# Nanobody mutations against a carboxypeptidase regulatory-like domain protein

The surface that the binder covers is a patch of strands and loops, rich in proline and other greasy side chains, with a few acidic and polar groups among them. It belongs to the target, a carboxypeptidase regulatory-like domain-containing protein from Actinomycetota. The binder is a nanobody, which reads such a surface mainly through three variable loops, CDR1, CDR2 and CDR3. Every structure and every binding outcome below is a computed prediction; nothing here has been measured.

Target sequence: MKRFLPVLLLVPLLLAACGDDGSGADADSGVRGVVLLGPQCPVVQEASPCPDEPMPGVEVRALRDGSVVGRDRTDAVGRFEIALAPGTYVLQAIVGTDGPPPTAKPVNAIVLEGSFTDVTVPVDSGIR

Starting binder sequence: QVQLVESGGGLVQPGRSLRLSCAASGYTITFRLMAWYRQAPGKQRELVASINSIGNTYYADSVKGRFTISRDNGKNTVYLQMNSLKPEDTAVYYCNVIGGDYWGQGTQVTVSS

Here is the predicted structure of the unmutated complex.
């Protein structure tokens, strides 16, 4: 009858103390950044700026030792955040199949304890 | 200079559909991240959907599955298809480039029985 299970046993503290490998239980460390599509013009002109374009709705995966250990999908302005334990990761933006542009090369990231590593994940538009 | 002209709003019953259009002039949208926003009376303008130059899209949770953003670069126009409209969708709808300083007059959408 008294099944008073206080939801407070969801103390994230306990999860943080245990520490999962490759996927941070709290949000103390990880990667964050933006997925940018570029170049947008064949030549950058002084009077006609052509900045790289954010890519909304793109899945970004964090891999360690070839396995996906974290992921997020970019927001309306192309930004993402993946909580990760300290370590070395490869980031992949999922933009389609192999072949013609747009294409994304993997990006290396080093995550340090207690901080988020800022990254830019470029996607090649194929415009030359 | 830059103009953004929204159209296609109106008064409709809940559950009906509207298609909004945003014709831009004074610049090309071809390589721009475009968005639809809405503003209800007394509220801040909020982003509803965005679409980049190659068709990647984002939707706010409140409209996901009901609204579809699209673009026609040849007509320099962005669209918002709004299905299954609800009273809480009532607002003035605006389009813009993400980060743009100019705003058009918007188009009123009113969903009421």
């Amino acid at each position: 009858m008294k099944r008073f299970l206080p939801v407070l046993l969801l103390v994230p503290l306990l999860l943080a103390a245990c520490g999962d490998d490759g996927s941070g239980a709290d949000a103390d460390s990880g990667v964050r950044g933006v997925v940018l599509l570029g170049p947008q013009c064949p030549v950058v002109q002084e009077a006609s700026p052509c900045p790289d374009e954010p890519m909304p709705g793109v899945e970004v995966r964090a891999l360690r030792d070839g396995s996906v250990v974290g992921r997020d999908r970019t927001d309306a302005v192309g930004r993402f955040e993946i909580a990760l334990a300290p370590g070395t990761y490869v980031l992949q933006a999922i933009v389609g199949t192999d072949g013609p542009p747009p294409t994304a090369k993997p990006v290396n990231a080093i995550v340090l304890e207690g901080s988020f590593t800022d990254v830019t994940v470029p996607v090649d538009s194929g415009i030359r | 200079q830059v103009q953004l002209v929204e159209s296609g709003g109106g008064l409709v019953q809940p559950g009906r559909s509207l298609r909004l259009s945003c014709a831009a002039s004074g610049y090309t949208i071809t390589f721009r991240l475009m968005a639809w926003y809405r503003q209800a009376p007394g509220k801040q303008r909020e982003l509803v959907a965005s679409i980049n130059s190659i068709g990647n899209t984002y939707y706010a949770d409140s409209v996901k599955g009901r609204f579809t953003i699209s673009r026609d670069n040849g007509k320099n126009t962005v669209y918002l298809q709004m299905n299954s409209l609800k009273p809480e969708d009532t607002a003035v709808y605006y389009c813009n480039v993400i980060g743009g300083d100019y705003w058009g007059q918007g188009t009123q959408v009113t969903v009421s029985s």

On the target, strands supply L37, G57, V58, T74 and D75. Loops supply Q40, P49, C50, E53, P54, M55, P56, A76, V77, V95 and P102. The acids are E53 and D75; most of the rest is nonpolar. The starting binder has no reliable predicted placement on this surface, so its early mutants can be ranked but not explained contact by contact. Each mutant is compared with the working design, the best binder so far.

1. The effect of S50Y on binding is predicted to be negative. Position 50 lies in the binder's CDR2, and the mutation trades a small polar serine for a large aromatic tyrosine. Neither version has a dependable pose, so no contact accounts for the drop. Size is a possible reason, if the space there is tight. The starting binder remains the working design.

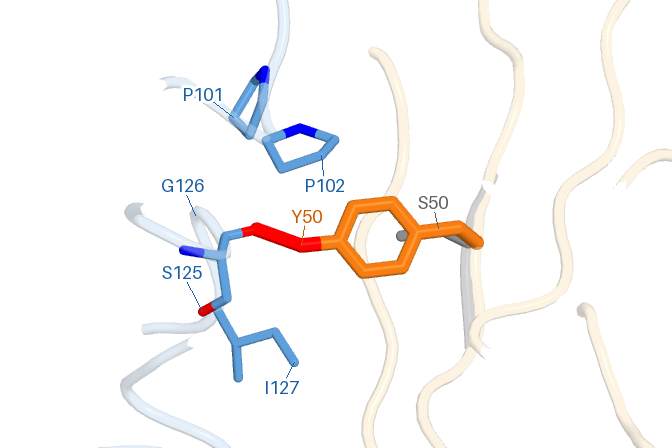
Close-up of S50Y with the old binder laid onto the new pose, the old side chain in gray, the new one in orange, and target residues P101, P102, S125, G126 and I127 in blue. Here and below, any dashes link polar atoms that lie close in one sampled model; the description keeps to bonds found in a majority of the models.

2. Given R32V, the variant is expected to about equal the working design in binding the target. Position 32 is in the binder's CDR1, where a long, positively charged arginine becomes a short, greasy valine. The poses are again too uncertain to show what either side chain does. The prediction hints only that the charge is not essential in this background. The mutation is not carried forward.

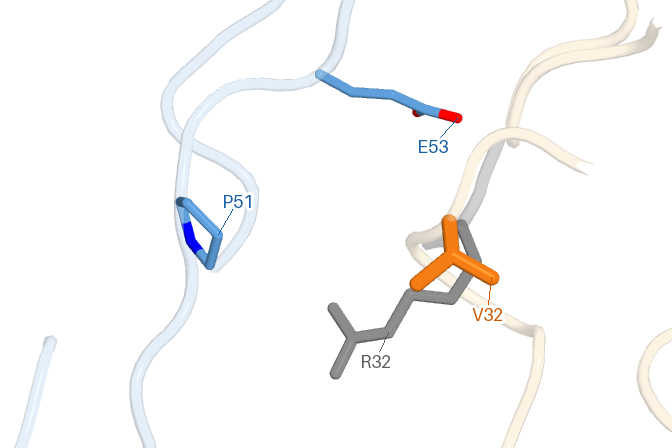
Close-up of R32V, with target residues P51 and E53.

3. Binding to the target under L33I + Y58N is predicted to be impaired. L33 sits in CDR1 and Y58 in CDR2 of the binder. The first mutation only reshapes a greasy side chain, while the second replaces an aromatic ring with a small polar group. That makes Y58N the more drastic change, but the two come together and no trustworthy contacts separate them. The working design stays as it was.

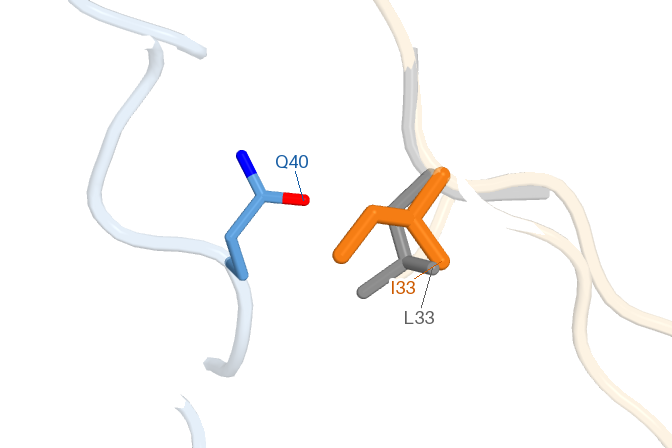
Close-up of L33I, with the old binder laid onto the new pose and target residue Q40.

4. The T57I variant's affinity for the target is predicted to increase. This CDR2 position changes from a polar threonine to a larger, greasier isoleucine. The threonine had no readable contacts; the isoleucine lightly touches P56 and G57 of the target. A nonpolar side chain plausibly suits the neighbourhood of P56, though so slight a contact may not be the whole story. T57I is carried forward, and the working design now has a pose that can be read.

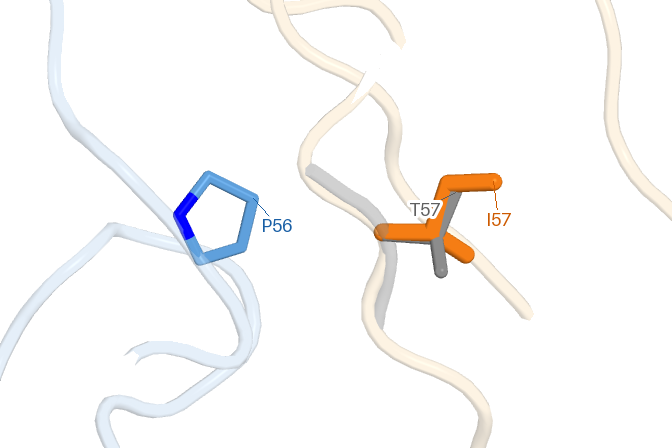
Close-up of T57I, with target residue P56.

5. In the R32Y + I98L variant, the bond with the target is predicted to be far weaker than in the working design. Before the mutations, R32 in CDR1 lightly touches the target's E53, and I98 in CDR3 packs against V77. Afterwards neither residue has a reliable placement. I98L is a mild swap on paper, and R32Y removes a charge near an acid, but the pair cannot be untangled. The working design keeps R32 and I98.

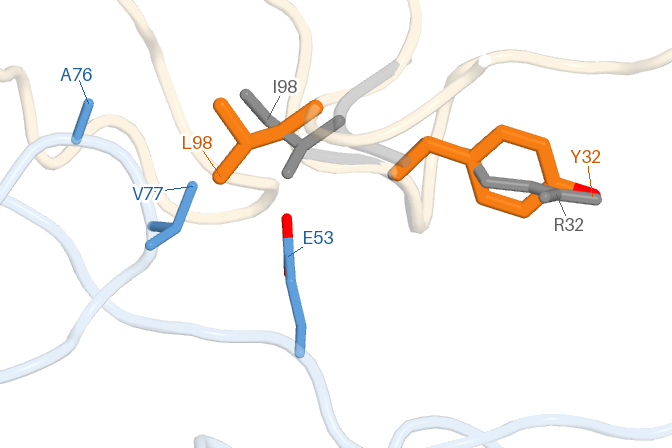
Close-up of I98L and R32Y, with the variant laid onto the earlier design's pose and target residues E53, A76 and V77.

6. In the Y58W variant, the interaction with the target is predicted to be strengthened. The CDR2 tyrosine packs against D75 and A76 of the target, and the tryptophan does the same. Since the listed contacts are unchanged, the gain probably comes from the larger aromatic surface laid over the same spot. Y58W joins the working design.

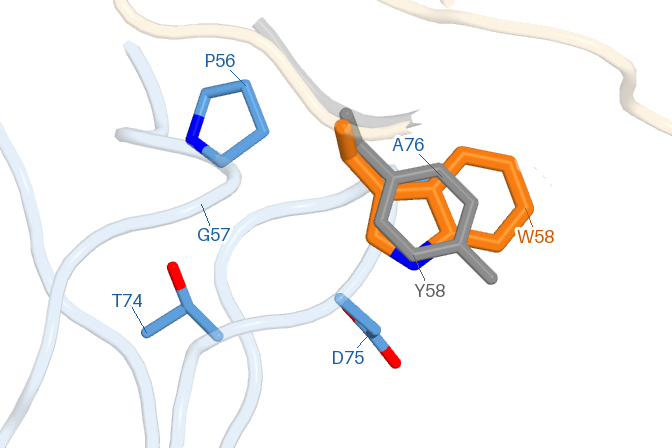
Close-up of Y58W, with target residues P56, G57, T74, D75 and A76.

7. The effect of R32K on binding is predicted to be roughly neutral. Arginine and lysine are both long and positively charged, and each makes only a light contact with the target's E53. Keeping the charge while changing the group that bears it seems to matter little here. The working design is unchanged.

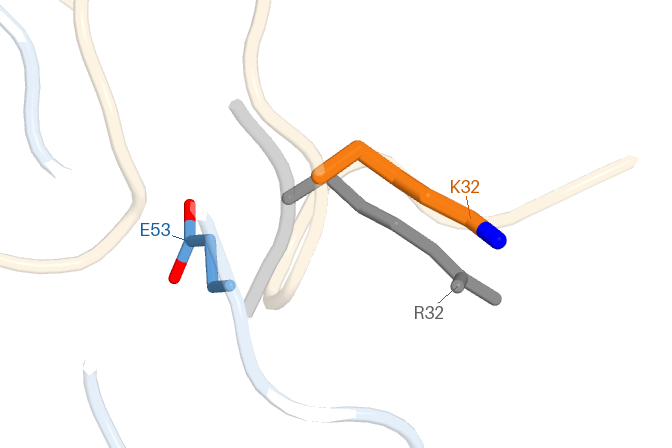
Close-up of R32K, with target residue E53.

8. Given R32N + I98Y, the variant is expected to fall short of the working design in binding the target. In CDR1, N32 still grazes E53 but no longer carries a positive charge. In CDR3, Y98 keeps the packing against V77 and adds P54. More contact therefore accompanies a poorer prediction, and the contacts do not say why. Neither mutation can be blamed alone, and neither is kept.

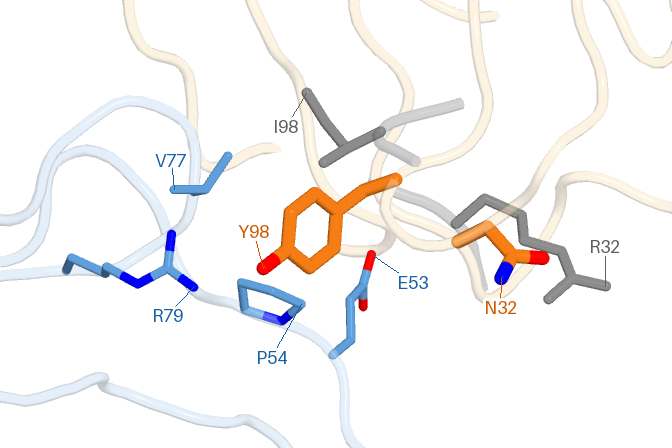
Close-up of I98Y and R32N, with target residues E53, P54, V77 and R79.

9. Binding to the target under F31Y + I54L is predicted to be about preserved. In CDR1, the backbone of F31 hydrogen-bonds to Q40; with tyrosine that bond gives way to light contacts with Q40 and E53. In CDR2, I54 packs against L37 and P102, and leucine does so too. Isoleucine and leucine are similar in size and greasiness, which fits the small net effect. The working design stays put.

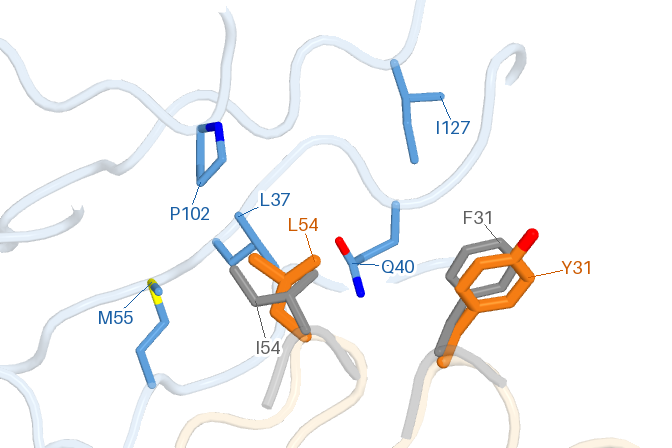
Close-up of I54L and F31Y, with target residues L37, Q40, M55, P102 and I127.

10. The I29F + F31P variant's affinity for the target is predicted to increase. Both mutations are in CDR1. Position 29 has no steady contact with the target before or after. At position 31, a backbone hydrogen bond to Q40 is exchanged for packing of the proline against Q40. Elsewhere, the binder's N56 now packs against M55, while L33 loses a backbone hydrogen bond to E53. This mixed balance does not explain the gain, and the two mutations share the credit. Both are carried forward.

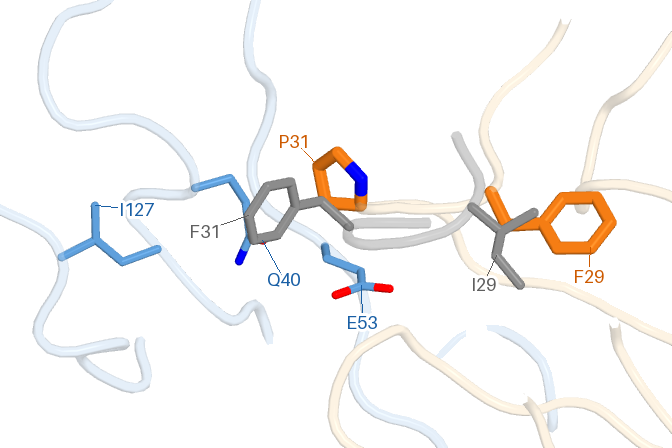
Close-up of F31P and I29F, with target residues Q40, E53 and I127.

11. In the S50L + N52M variant, the bond with the target is predicted to be far weaker than in the working design. Both residues are in CDR2. The side chain of S50 hydrogen-bonds to the backbone of A76 and packs on that residue. N52 packs against E53 and P56, and its side chain hydrogen-bonds to the backbone of P54. With the mutations, no dependable contacts remain at either position. Greasy replacements are poorly suited to hydrogen bonding, which probably contributes, though the share of each is unknown. The working design is retained.

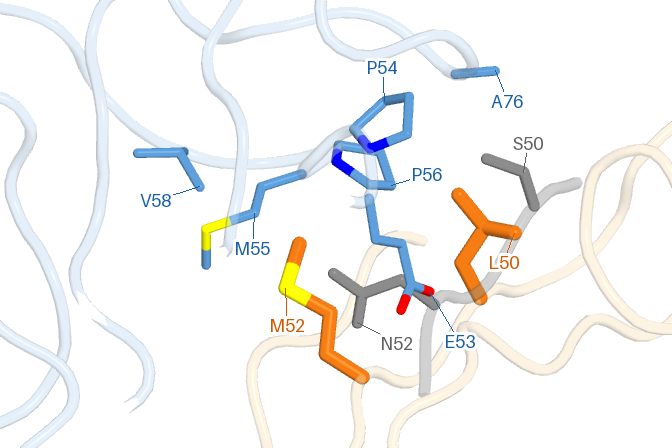
Close-up of N52M and S50L, with target residues E53, P54, M55, P56, V58 and A76.

12. In the T30S + N56F variant, the interaction with the target is predicted to be strengthened. In CDR1, S30 lightly touches P49 and C50, where T30 had no steady contact. In CDR2, N56 packs against M55 and P56; F56 keeps both and reaches V58 and V95. L33 regains its backbone hydrogen bond to E53, and I54 packs on P102, but N52 loses its side-chain hydrogen bond to the backbone of P54. A greasy aromatic ring among nonpolar neighbours is a likely contributor, although T30S is not ruled out. Both mutations enter the working design.

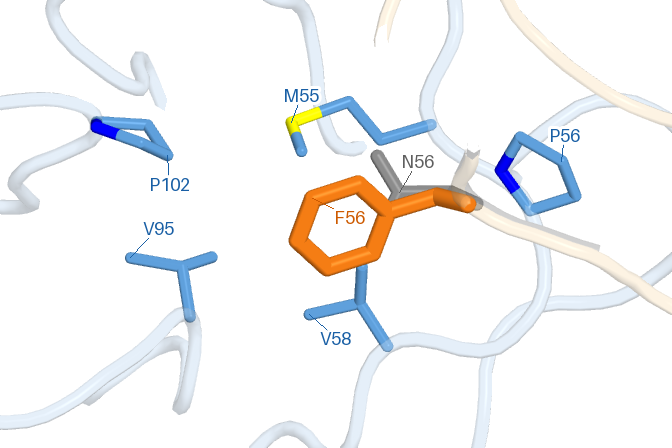
Close-up of N56F, with target residues M55, P56, V58, V95 and P102.

13. The effect of W58K on binding is predicted to be strongly negative. W58 packs against D75 and A76 of the target. K58 packs against P56 and D75 instead, and its side chain hydrogen-bonds to the backbone of T74. Even a new hydrogen bond and a positive charge beside an acid do not make up for the change, presumably because the broad aromatic surface is gone. W58 stays in the working design.

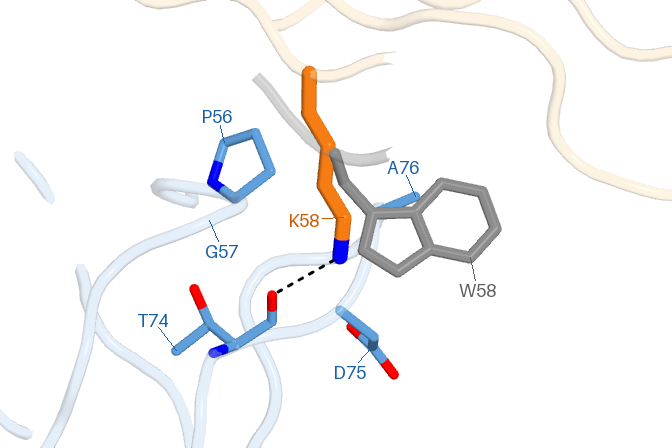
Close-up of W58K, with target residues P56, G57, T74, D75 and A76.

14. Given L33T + N52D, the variant is expected to fall far short of the working design in binding the target. L33, in CDR1, packs against P54 and P56 and makes a backbone hydrogen bond to E53. N52, in CDR2, packs against E53 and P56. Neither replacement has a reliable placement. Aspartate would bring a negative charge near the target's own acid, E53, a plausible source of repulsion, but the loss of leucine's greasy bulk may matter as well. The working design is kept.

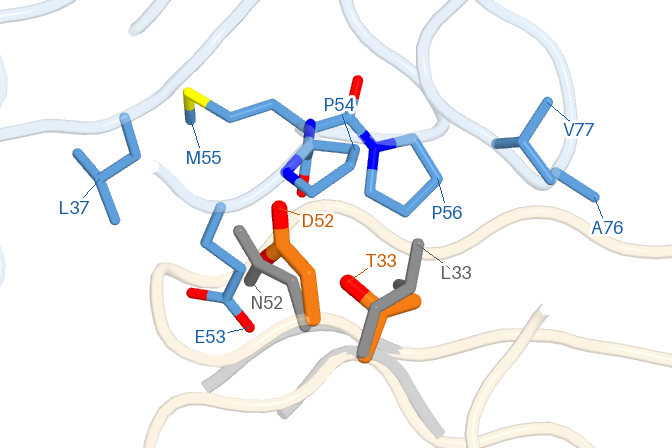
Close-up of L33T and N52D, with the variant laid onto the earlier design's pose and target residues L37, E53, P54, M55, P56, A76 and V77.

15. Binding to the target under R32L + F56Y is predicted to be impaired. L32 still only grazes E53, as R32 does. In CDR2, Y56 packs against M55, P56 and V58 but no longer against V95. Tyrosine's added hydroxyl makes the ring more polar, which may suit this greasy pocket less well, though R32L could also contribute. Neither mutation is taken up.

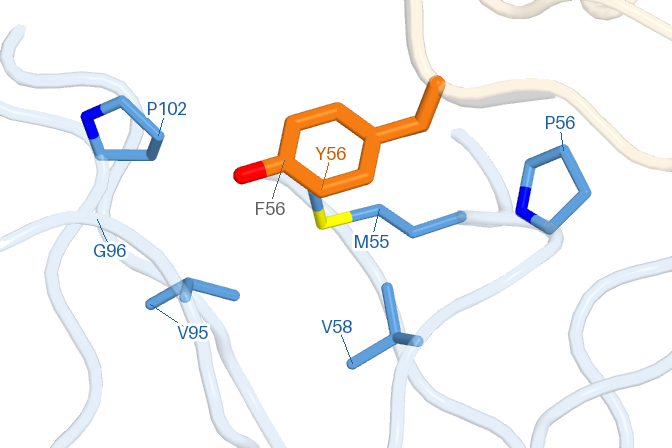
Close-up of F56Y, with target residues M55, P56, V58, V95, G96 and P102.

The overall best is therefore the T30S + N56F mutant, which also carries I29F, F31P, T57I and Y58W. It is predicted to bind far better than the starting binder, and its modelled interface is a confident one.

Final binder sequence: QVQLVESGGGLVQPGRSLRLSCAASGYTFSPRLMAWYRQAPGKQRELVASINSIGFIWYADSVKGRFTISRDNGKNTVYLQMNSLKPEDTAVYYCNVIGGDYWGQGTQVTVSS

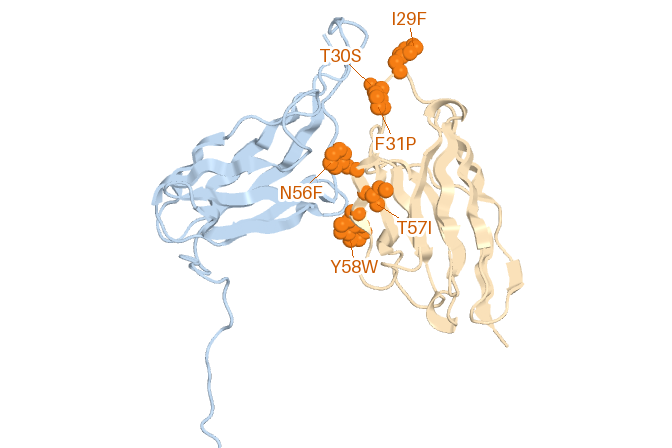
The whole final complex, with the target in pale blue, the binder in pale orange, and the side chains that differ from the start as orange spheres.

What does this target want from a binder? The predictions favor a CDR2 that does most of the work. Position 58 wants a large aromatic: tryptophan is predicted to beat tyrosine, and lysine fails badly. Position 56 appears to want a nonpolar aromatic, phenylalanine, against M55, P56, V58 and V95. Position 54 wants a greasy aliphatic side chain against L37 and P102, with isoleucine and leucine seemingly interchangeable. At position 57, isoleucine is favored over threonine.

Between these greasy contacts, small polar residues have their place. S50 fits against A76 and hydrogen-bonds to its backbone; tyrosine there is predicted to be worse, and leucine failed alongside N52M. N52 is best left as asparagine, since both replacements fell in pairs that lost badly. S53, never varied, hydrogen-bonds to E53 through both its backbone and its side chain, a good reason to leave it alone.

Outside CDR2, L33 packs on P54 and P56, I98 packs on V77, and the framework's L47 packs on A76. Changes at 33 and 98 always came with a partner and always lost, so keeping leucine and isoleucine is the cautious choice; L47 is untested. Position 32 is more forgiving: valine and lysine each came out about even when tried alone. The gains from the CDR1 changes at 29, 30 and 31 are real only as parts of pairs.

What to avoid, on these predictions, is giving up the aromatic surface at 58, even for a charge that could pair with D75, and putting greasy side chains where S50 and N52 sit. A negative charge near E53 is also a doubtful choice. Finally, counting contacts is not enough: some mutants kept or gained contacts and were still predicted to bind less well.